A nanobody against a helical face of a Rufibacter STAS/SEC14 protein

A helical surface that mixes exposed hydrophobic side chains with charges of both signs sets a binder an awkward problem: it must cover the greasy parts without stranding the charged ones. The target here, a STAS/SEC14 domain-containing protein from Rufibacter, presented such a face to a nanobody. All structures and binding effects were computed, not measured.

Target sequence: MRLYSSHLLTLDYDPSTDILFTEWPSAHPYNLNEVDKALQILVETIRNYDVKRLLIDASQTKVDPDLDEERYKEIILRFAYDLMKTRLQKSARVLTADKAREARSQEIAQEVSQKTHLSVQSQSFATRSEAQAWLLE

Starting nanobody: EVQLVESGGGVVQPGGSLRLSCVASRIIDNLDFMAWYRQTPGNQRDWLATIIGGSFRDYADSVKGRFTVSRDNAKNTVYLQMNSLRPEDTALYYCRDYGTDYWGQGTLVTVSS

Here is the predicted structure of the unmutated complex.
């Protein structure tokens, strides 16, 4: 069930599993405000539909190395903080096989996880199937 | 070794103002995810305000409109400006760095006539 669609963000919800699926938006120097707004819409959707399980596919996500990294980390930290205020229980992230791009993404994700100490259980996976199976445990 | 130091507490009349400071050590890389809490004897610490990066601030309903959080990265300091203080604001005030989960020692605020 498609709950939202834009050029940056599509939100697909399965009420039978209570899983919200999205692909993580790509980021570059000129779209950070749009990324921020997209992530706010994701949080609002989680709150409004009382979503318990989030599946984020980052396998195709591109993060331009020339973007303002401080602003980008702020956007992600705000997103994680806002999720702490929802009833979300579990969040799974699908990683890319590209180790160089994944190393940068993992550094940001690790910093955010350490800083938030969330009640939301979080884990990363190589595939959507593994991520979905873990969400349903 | 102390990594967060609060100061600026004291005794103030109802309706008065105080500004609290929280000085962070250089071990805390930046002040991009910090919070203020307060505690009265026998109770859990209550969350008051959160600061994220340069632009995002969030406040508990009990202090919204009266308290303002800010930062000065050049001084490695986060501030809590407290206006329109009430006797129920009497507490030990703590800052917290979410990234390291370190807390300061606290600074006492007493609001009394």
């Amino acid at each position: 069930m498609r709950l939202y669609s834009s050029h940056l963000l599509t939100l697909d919800y399965d009420p039978s599993t209570d899983i919200l699926f999205t692909e993580w938006p790509s980021a570059h120097p000129y779209n950070l405000n749009e990324v921020d707004k997209a992530l706010q819409i994701l949080v609002e959707t989680i709150r409004n539909y009382d979503v318990k399980r989030l599946l984020i596919d980052a396998s195709q996500t591109k993060v331009d190395p020339d973007l303002d990294e401080e602003r980008y980390k702020e956007i992600i930290l705000r997103f994680a903080y806002d999720l702490m205020k929802t009833r979300l229980q579990k969040s799974a992230r699908v990683l890319t096989a590209d180790k160089a791009r994944e190393a940068r993404s993992q550094e940001i994700a690790q910093e955010v996880s350490q800083k938030t100490h969330l009640s939301v259980q979080s884990q990363s996976f190589a595939t959507r199937s593994e991520a979905q199976a873990w969400l349903l445990e | 070794e102390v990594q967060l130091v609060e100061s600026g507490g004291g005794v103030v009349q109802p309706g008065g103002s105080l500004r609290l400071s929280c000085v962070a050590s250089r071990i805390i890389d930046n002040l991009d995810f910090m919070a203020w809490y307060r505690q009265t004897p026998g109770n859990q610490r209550d969350w008051l305000a959160t600061i994220i990066g340069g632009s995002f601030r969030d406040y508990a309903d009990s202090v919204k409109g009266r308290f303002t959080v800010s930062r000065d990265n050049a001084k490695n300091t986060v501030y809590l400006q407290m206006n329109s203080l009430r006797p129920e604001d009497t507490a030990l005030y703590y800052c917290r760095d979410y990234g390291t989960d370190y807390w300061g020692q606290g600074t006492l605020v007493t609001v009394s006539s």

Numbering runs sequentially along each chain, not by an antibody scheme. The starting nanobody approached target E74, L77, R78, Y81 and K85 mainly through CDR2, while CDR1 reached K115. Each mutant was compared with the reference, the best design up to that point. All substitutions are in the binder.

F56W enlarged a CDR2 ring that lay against target R78 and Y81. Predicted binding was weaker. The tryptophan kept R78 but left Y81, and binder S55 lost its backbone hydrogen bond to target E74, suggesting that the indole displaced the loop without gaining anything.

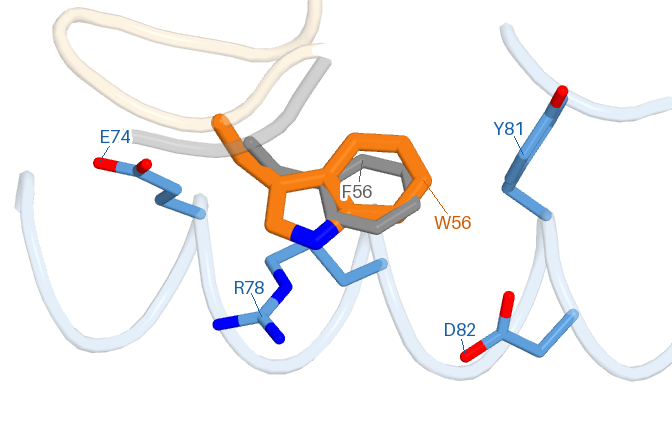
F56W near target E74, R78, Y81 and D82, with the old side chain gray, the new one orange and target residues blue. These views use one predicted model apiece and draw its polar contacts as dashes; the text goes by what most predictions agree on, which may be fewer bonds.

Y98R replaced a CDR3 tyrosine that only grazed target K115. The calculation strongly disfavored it and could not place the nanobody reliably. So faint a contact does not explain this, though a positive charge near K115 may have been unwelcome.

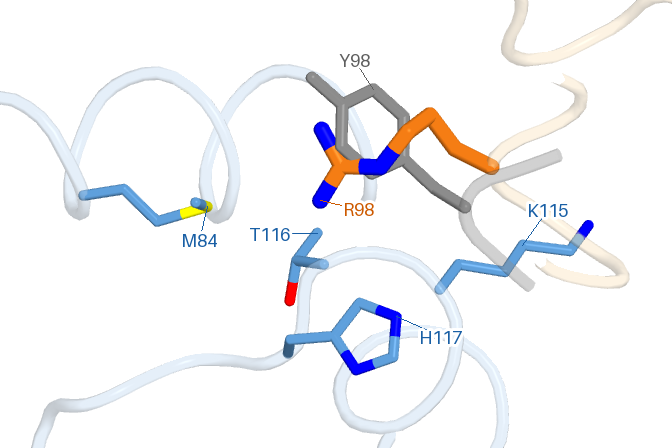
Y98R with target M84, K115, T116 and H117.

F56L put an aliphatic side chain in place of the ring on target R78 and Y81. This mutant was less likely to bind, by the model. Leucine also touched only R78, and a new hydrogen bond from binder N30 to target K115 apparently could not offset the loss of Y81.

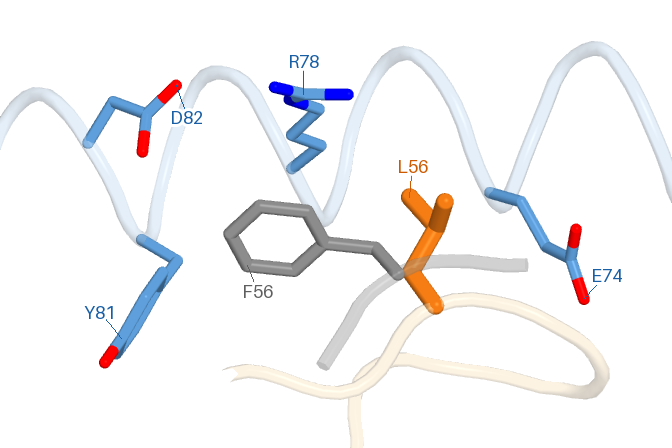
F56L with target E74, R78, Y81 and D82.

D58N neutralized a CDR2 aspartate that lay against target Y81, hydrogen-bonded to it and formed a salt bridge with K85. Predicted binding was much weaker, with no dependable pose. Asparagine has nearly the same shape, so the charge was probably what mattered.

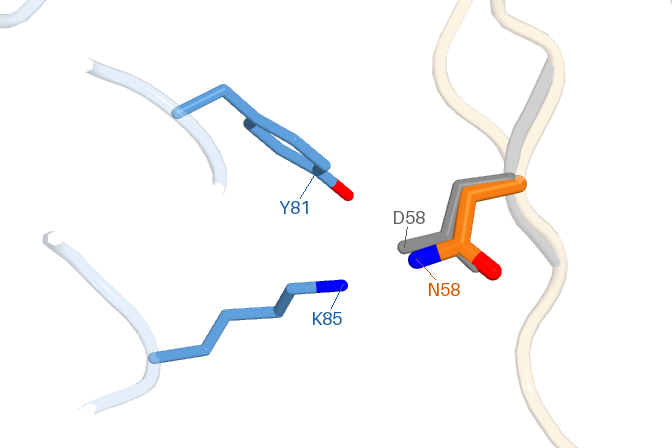
D58N, laid onto the earlier design's pose, with target Y81 and K85.

I52Y changed the CDR2 isoleucine nestled among target L77, R78 and Y81. It was heavily disfavored by the calculation. No trustworthy complex emerged, perhaps because this niche suits the compact, branched shape of isoleucine.

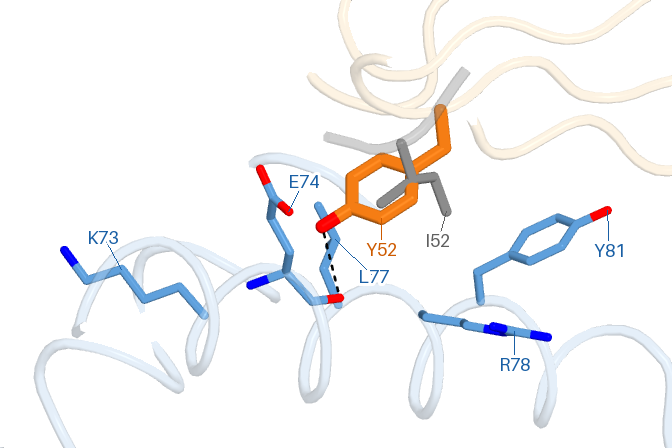
I52Y with target K73, E74, L77, R78 and Y81.

I52L+Y98R+D101L altered that same isoleucine, the tyrosine near target K115, and a CDR3 aspartate with no persistent target contact. The model found binding far less likely and settled on no clear pose. Y98R had done as much alone, so the other substitutions could not be judged.

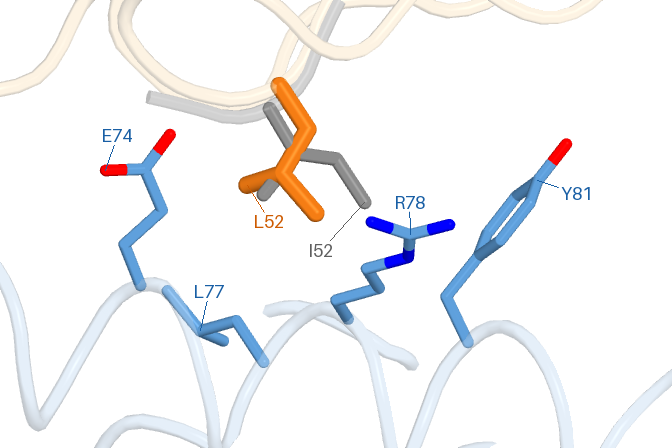
I52L with target E74, L77, R78 and Y81.

D32M+G53R+G54K removed a CDR1 aspartate that paired with target K115 but sat near the like-charged E111. It also replaced CDR2 glycines, G53 brushing target E74 and G54 hydrogen-bonding to it through the backbone. Predicted binding weakened. R53 formed a salt bridge with target E70 and lay along K73, E74 and L77, but brought its charge close to K73. M32 made no lasting contact and K54 merely skimmed E74, so the losses may have outweighed the gains.

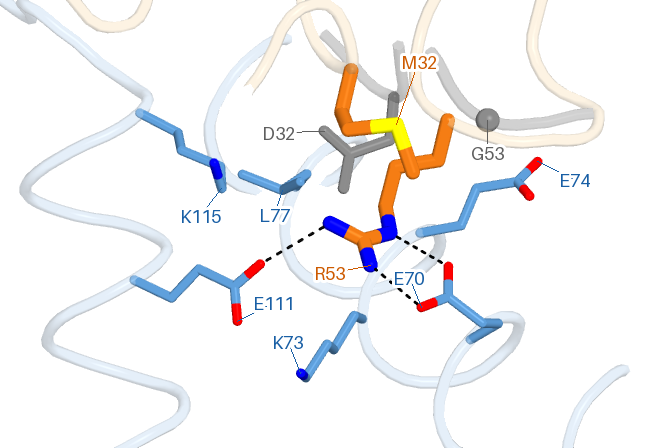
G53R and D32M with target E70, K73, E74, L77, E111 and K115.

G54S+S55T+D58L changed the CDR2 residues hydrogen-bonded to target E74, along with the aspartate holding Y81 and K85. The calculation went sharply against it, leaving the binding mode unresolved. Given D58N, losing the carboxylate could have been enough.

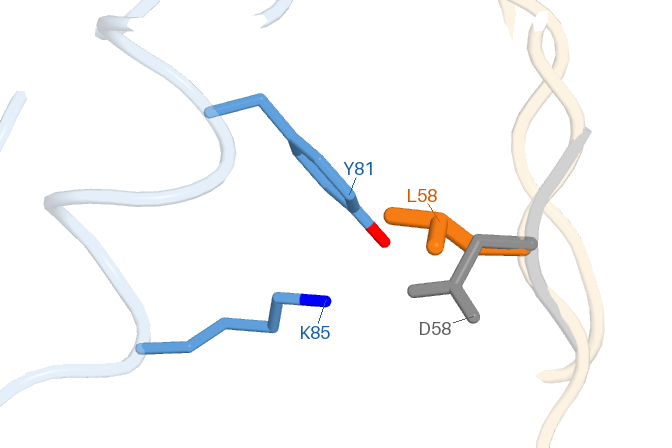
D58L, laid onto the earlier design's pose, with target Y81 and K85.

G54D+F56H+D58Y replaced the glycine at target E74, the ring on R78 and Y81, and the aspartate paired with K85. Binding was predicted to be far weaker, and no convincing arrangement was found. The missing charge at 58 was again a suspect, though the substitutions could not be separated.

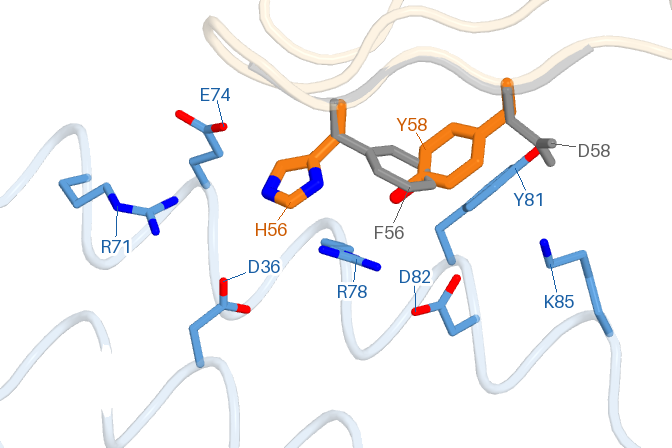
D58Y and F56H, laid onto the earlier design's pose, with target residues including E74, R78, Y81, D82 and K85.

F33Y added a hydroxyl to the CDR1 ring resting against target L77, Y81, K115 and T116. The calculation disfavored it. The contacts were unchanged and offer no explanation, although partly burying an unpaired hydroxyl could carry a cost.

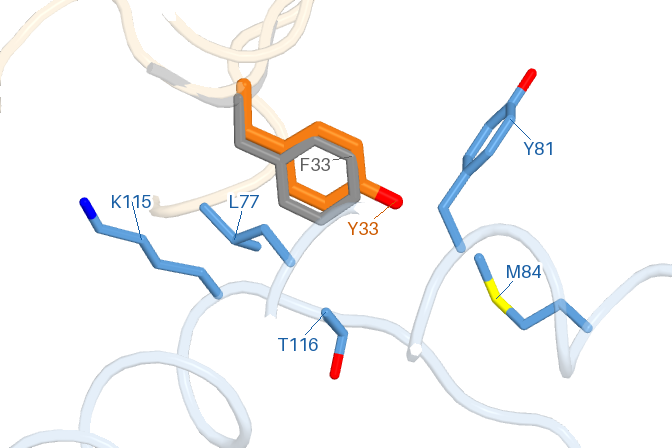
F33Y with target L77, Y81, M84, K115 and T116.

G54S+G99A+D101G changed the glycine bonded to target E74, a CDR3 glycine at the fringe of Q114 and K115, and the unengaged aspartate. Predicted binding was about the same, and the reference stood. S54 gave up the backbone hydrogen bond, A99 and G101 made only glancing contacts around target K115 to H117, and binder F33 slipped off K115. These positions seemed to have some latitude for small residues.

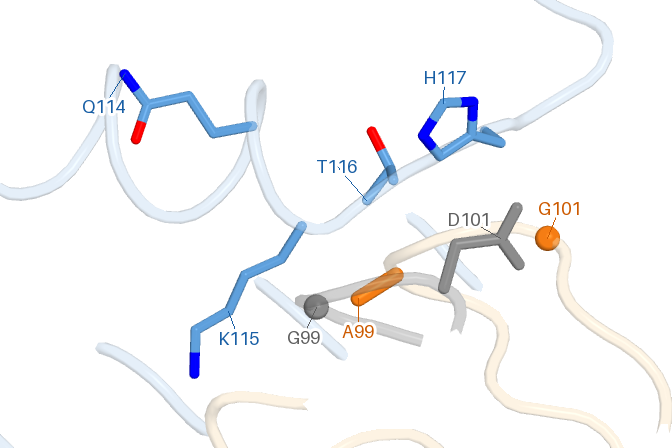
G99A and D101G with target Q114, K115, T116 and H117.

S55H replaced the CDR2 serine whose backbone and side chain both hydrogen-bonded to target E74. Predicted binding was stronger, and this mutant became the reference. Histidine kept both interactions and also rested against E74, so the gain probably came from added contact at no polar cost.

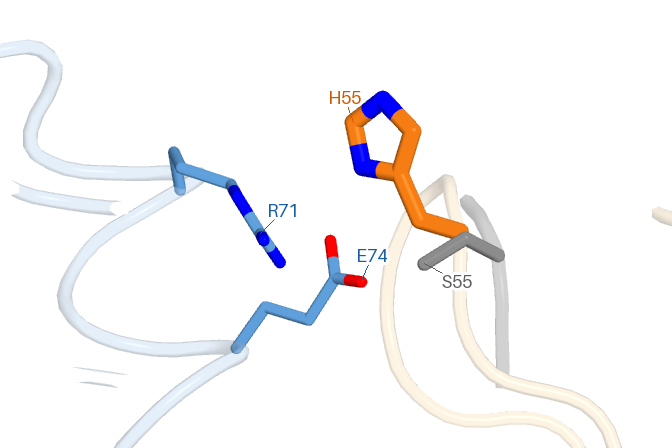
S55H with target R71 and E74.

F33L+F56D+G99D, made on the S55H background, changed the ring on target L77, Y81, K115 and T116, the ring on R78 and Y81 (whose backbone now bonded to E74), and the glycine near Q114 and K115. The calculation favored it, and it became the new reference. L33 kept its neighbors except T116. D56 left Y81 but formed a salt bridge with R78, touched E74 and kept the backbone bond. D99 lay against K115 and paired with its charge. Binder N30 also hydrogen-bonded to K115, while D32 lost its salt bridge there and H55 retained only its backbone bond to E74. The new charge pairs plausibly drove the gain, with D56 repaying the loss of Y81 as tryptophan and leucine could not, but no substitution was tested alone.

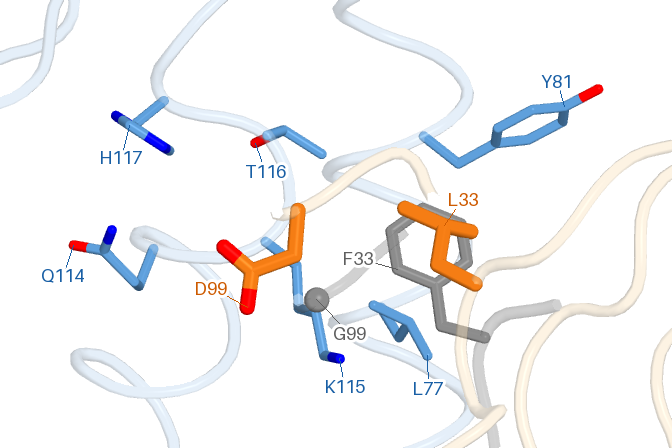
F33L and G99D with target L77, Y81, Q114, K115, T116 and H117.

T50L replaced the CDR2 threonine that touched and hydrogen-bonded to target Y81. By the model, the mutant was much less likely to bind, and its placement was uncertain. Leucine cannot make that hydrogen bond and may also have crowded the tyrosine.

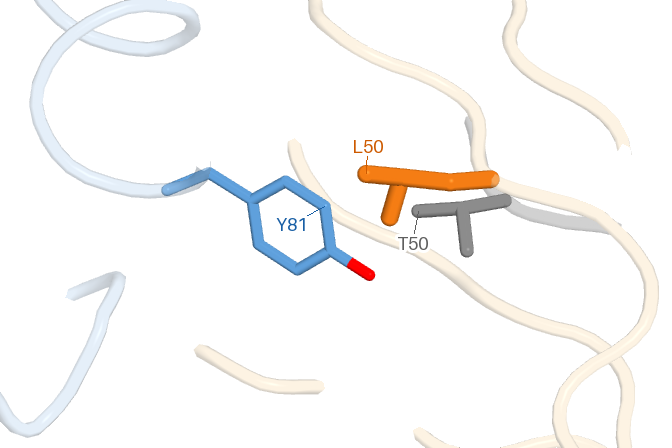
T50L beside target Y81.

D58A truncated the aspartate engaging target Y81 and K85. Predicted binding fell steeply, with no reliable pose. This reinforced the inference that the position needs its carboxylate.

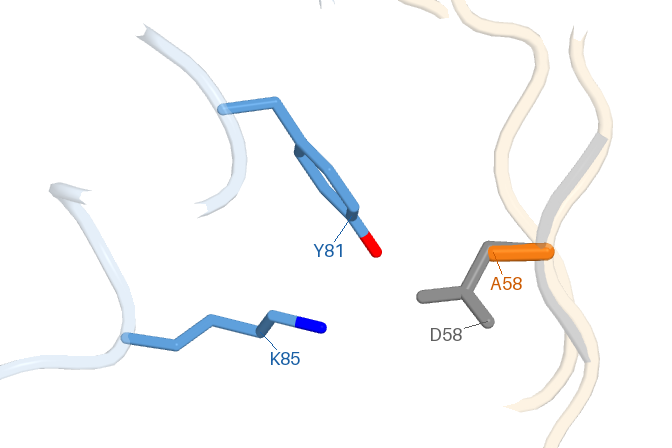
D58A, laid onto the earlier design's pose, with target Y81 and K85.

L33F+H55S+D99V restored the original residues at 33, against target L77, Y81 and K115, and at 55, bonded to E74, and replaced the aspartate paired with K115. It was strongly disfavored by the calculation. F33 traded L77 for M84, S55 regained its side-chain bond to E74, and V99 touched K115 but could not pair with its charge. The lost salt bridge is a reasonable suspect, though the reversions may have contributed.

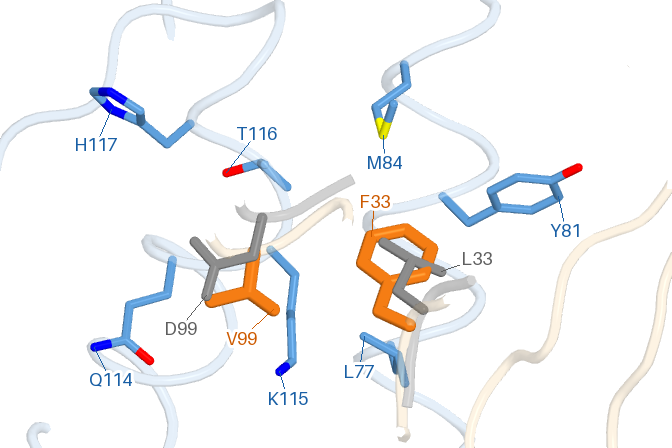
L33F and D99V with target L77, Y81, M84, Q114, K115, T116 and H117.

The best design was therefore F33L+S55H+F56D+G99D, with a confidently modelled interface and much stronger predicted binding than the start. In it, binder Y98 lay against target Y81 and M84.

Final nanobody: EVQLVESGGGVVQPGGSLRLSCVASRIIDNLDLMAWYRQTPGNQRDWLATIIGGHDRDYADSVKGRFTVSRDNAKNTVYLQMNSLRPEDTALYYCRDYDTDYWGQGTLVTVSS

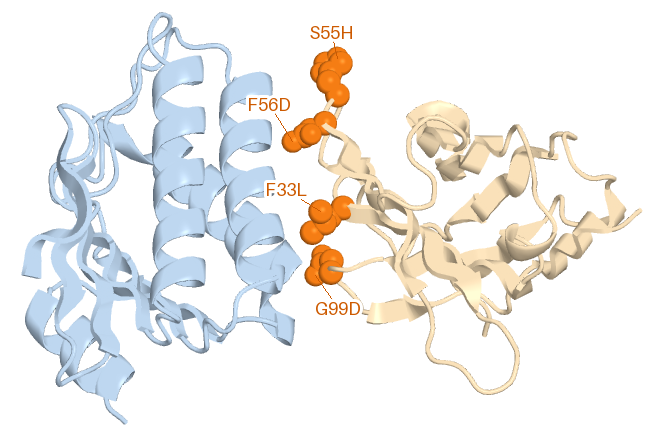
The final complex, target pale blue and binder pale orange, with side chains that differ from the start as orange spheres.

The predictions favor a binder that surrounds target Y81 closely and meets the nearby positive charges with carboxylates. The core calls for threonine at 50 to hydrogen-bond to Y81, isoleucine at 52 against L77, R78 and Y81, a nonpolar residue such as leucine at 33, and tyrosine at 98. Aspartate at 58, facing K85, was the best-supported requirement, while those at 56 for R78 and 99 for K115 were favored only in combination. The loop from 54 to 56 should offer backbone hydrogen bonds to E74, with histidine preferred over serine at 55 when tested alone. The calculations argue against neutralizing 58, putting leucine at 50, tyrosine at 33 or 52, or arginine at 98, and giving up the Y81 contact at 56 without a compensating interaction.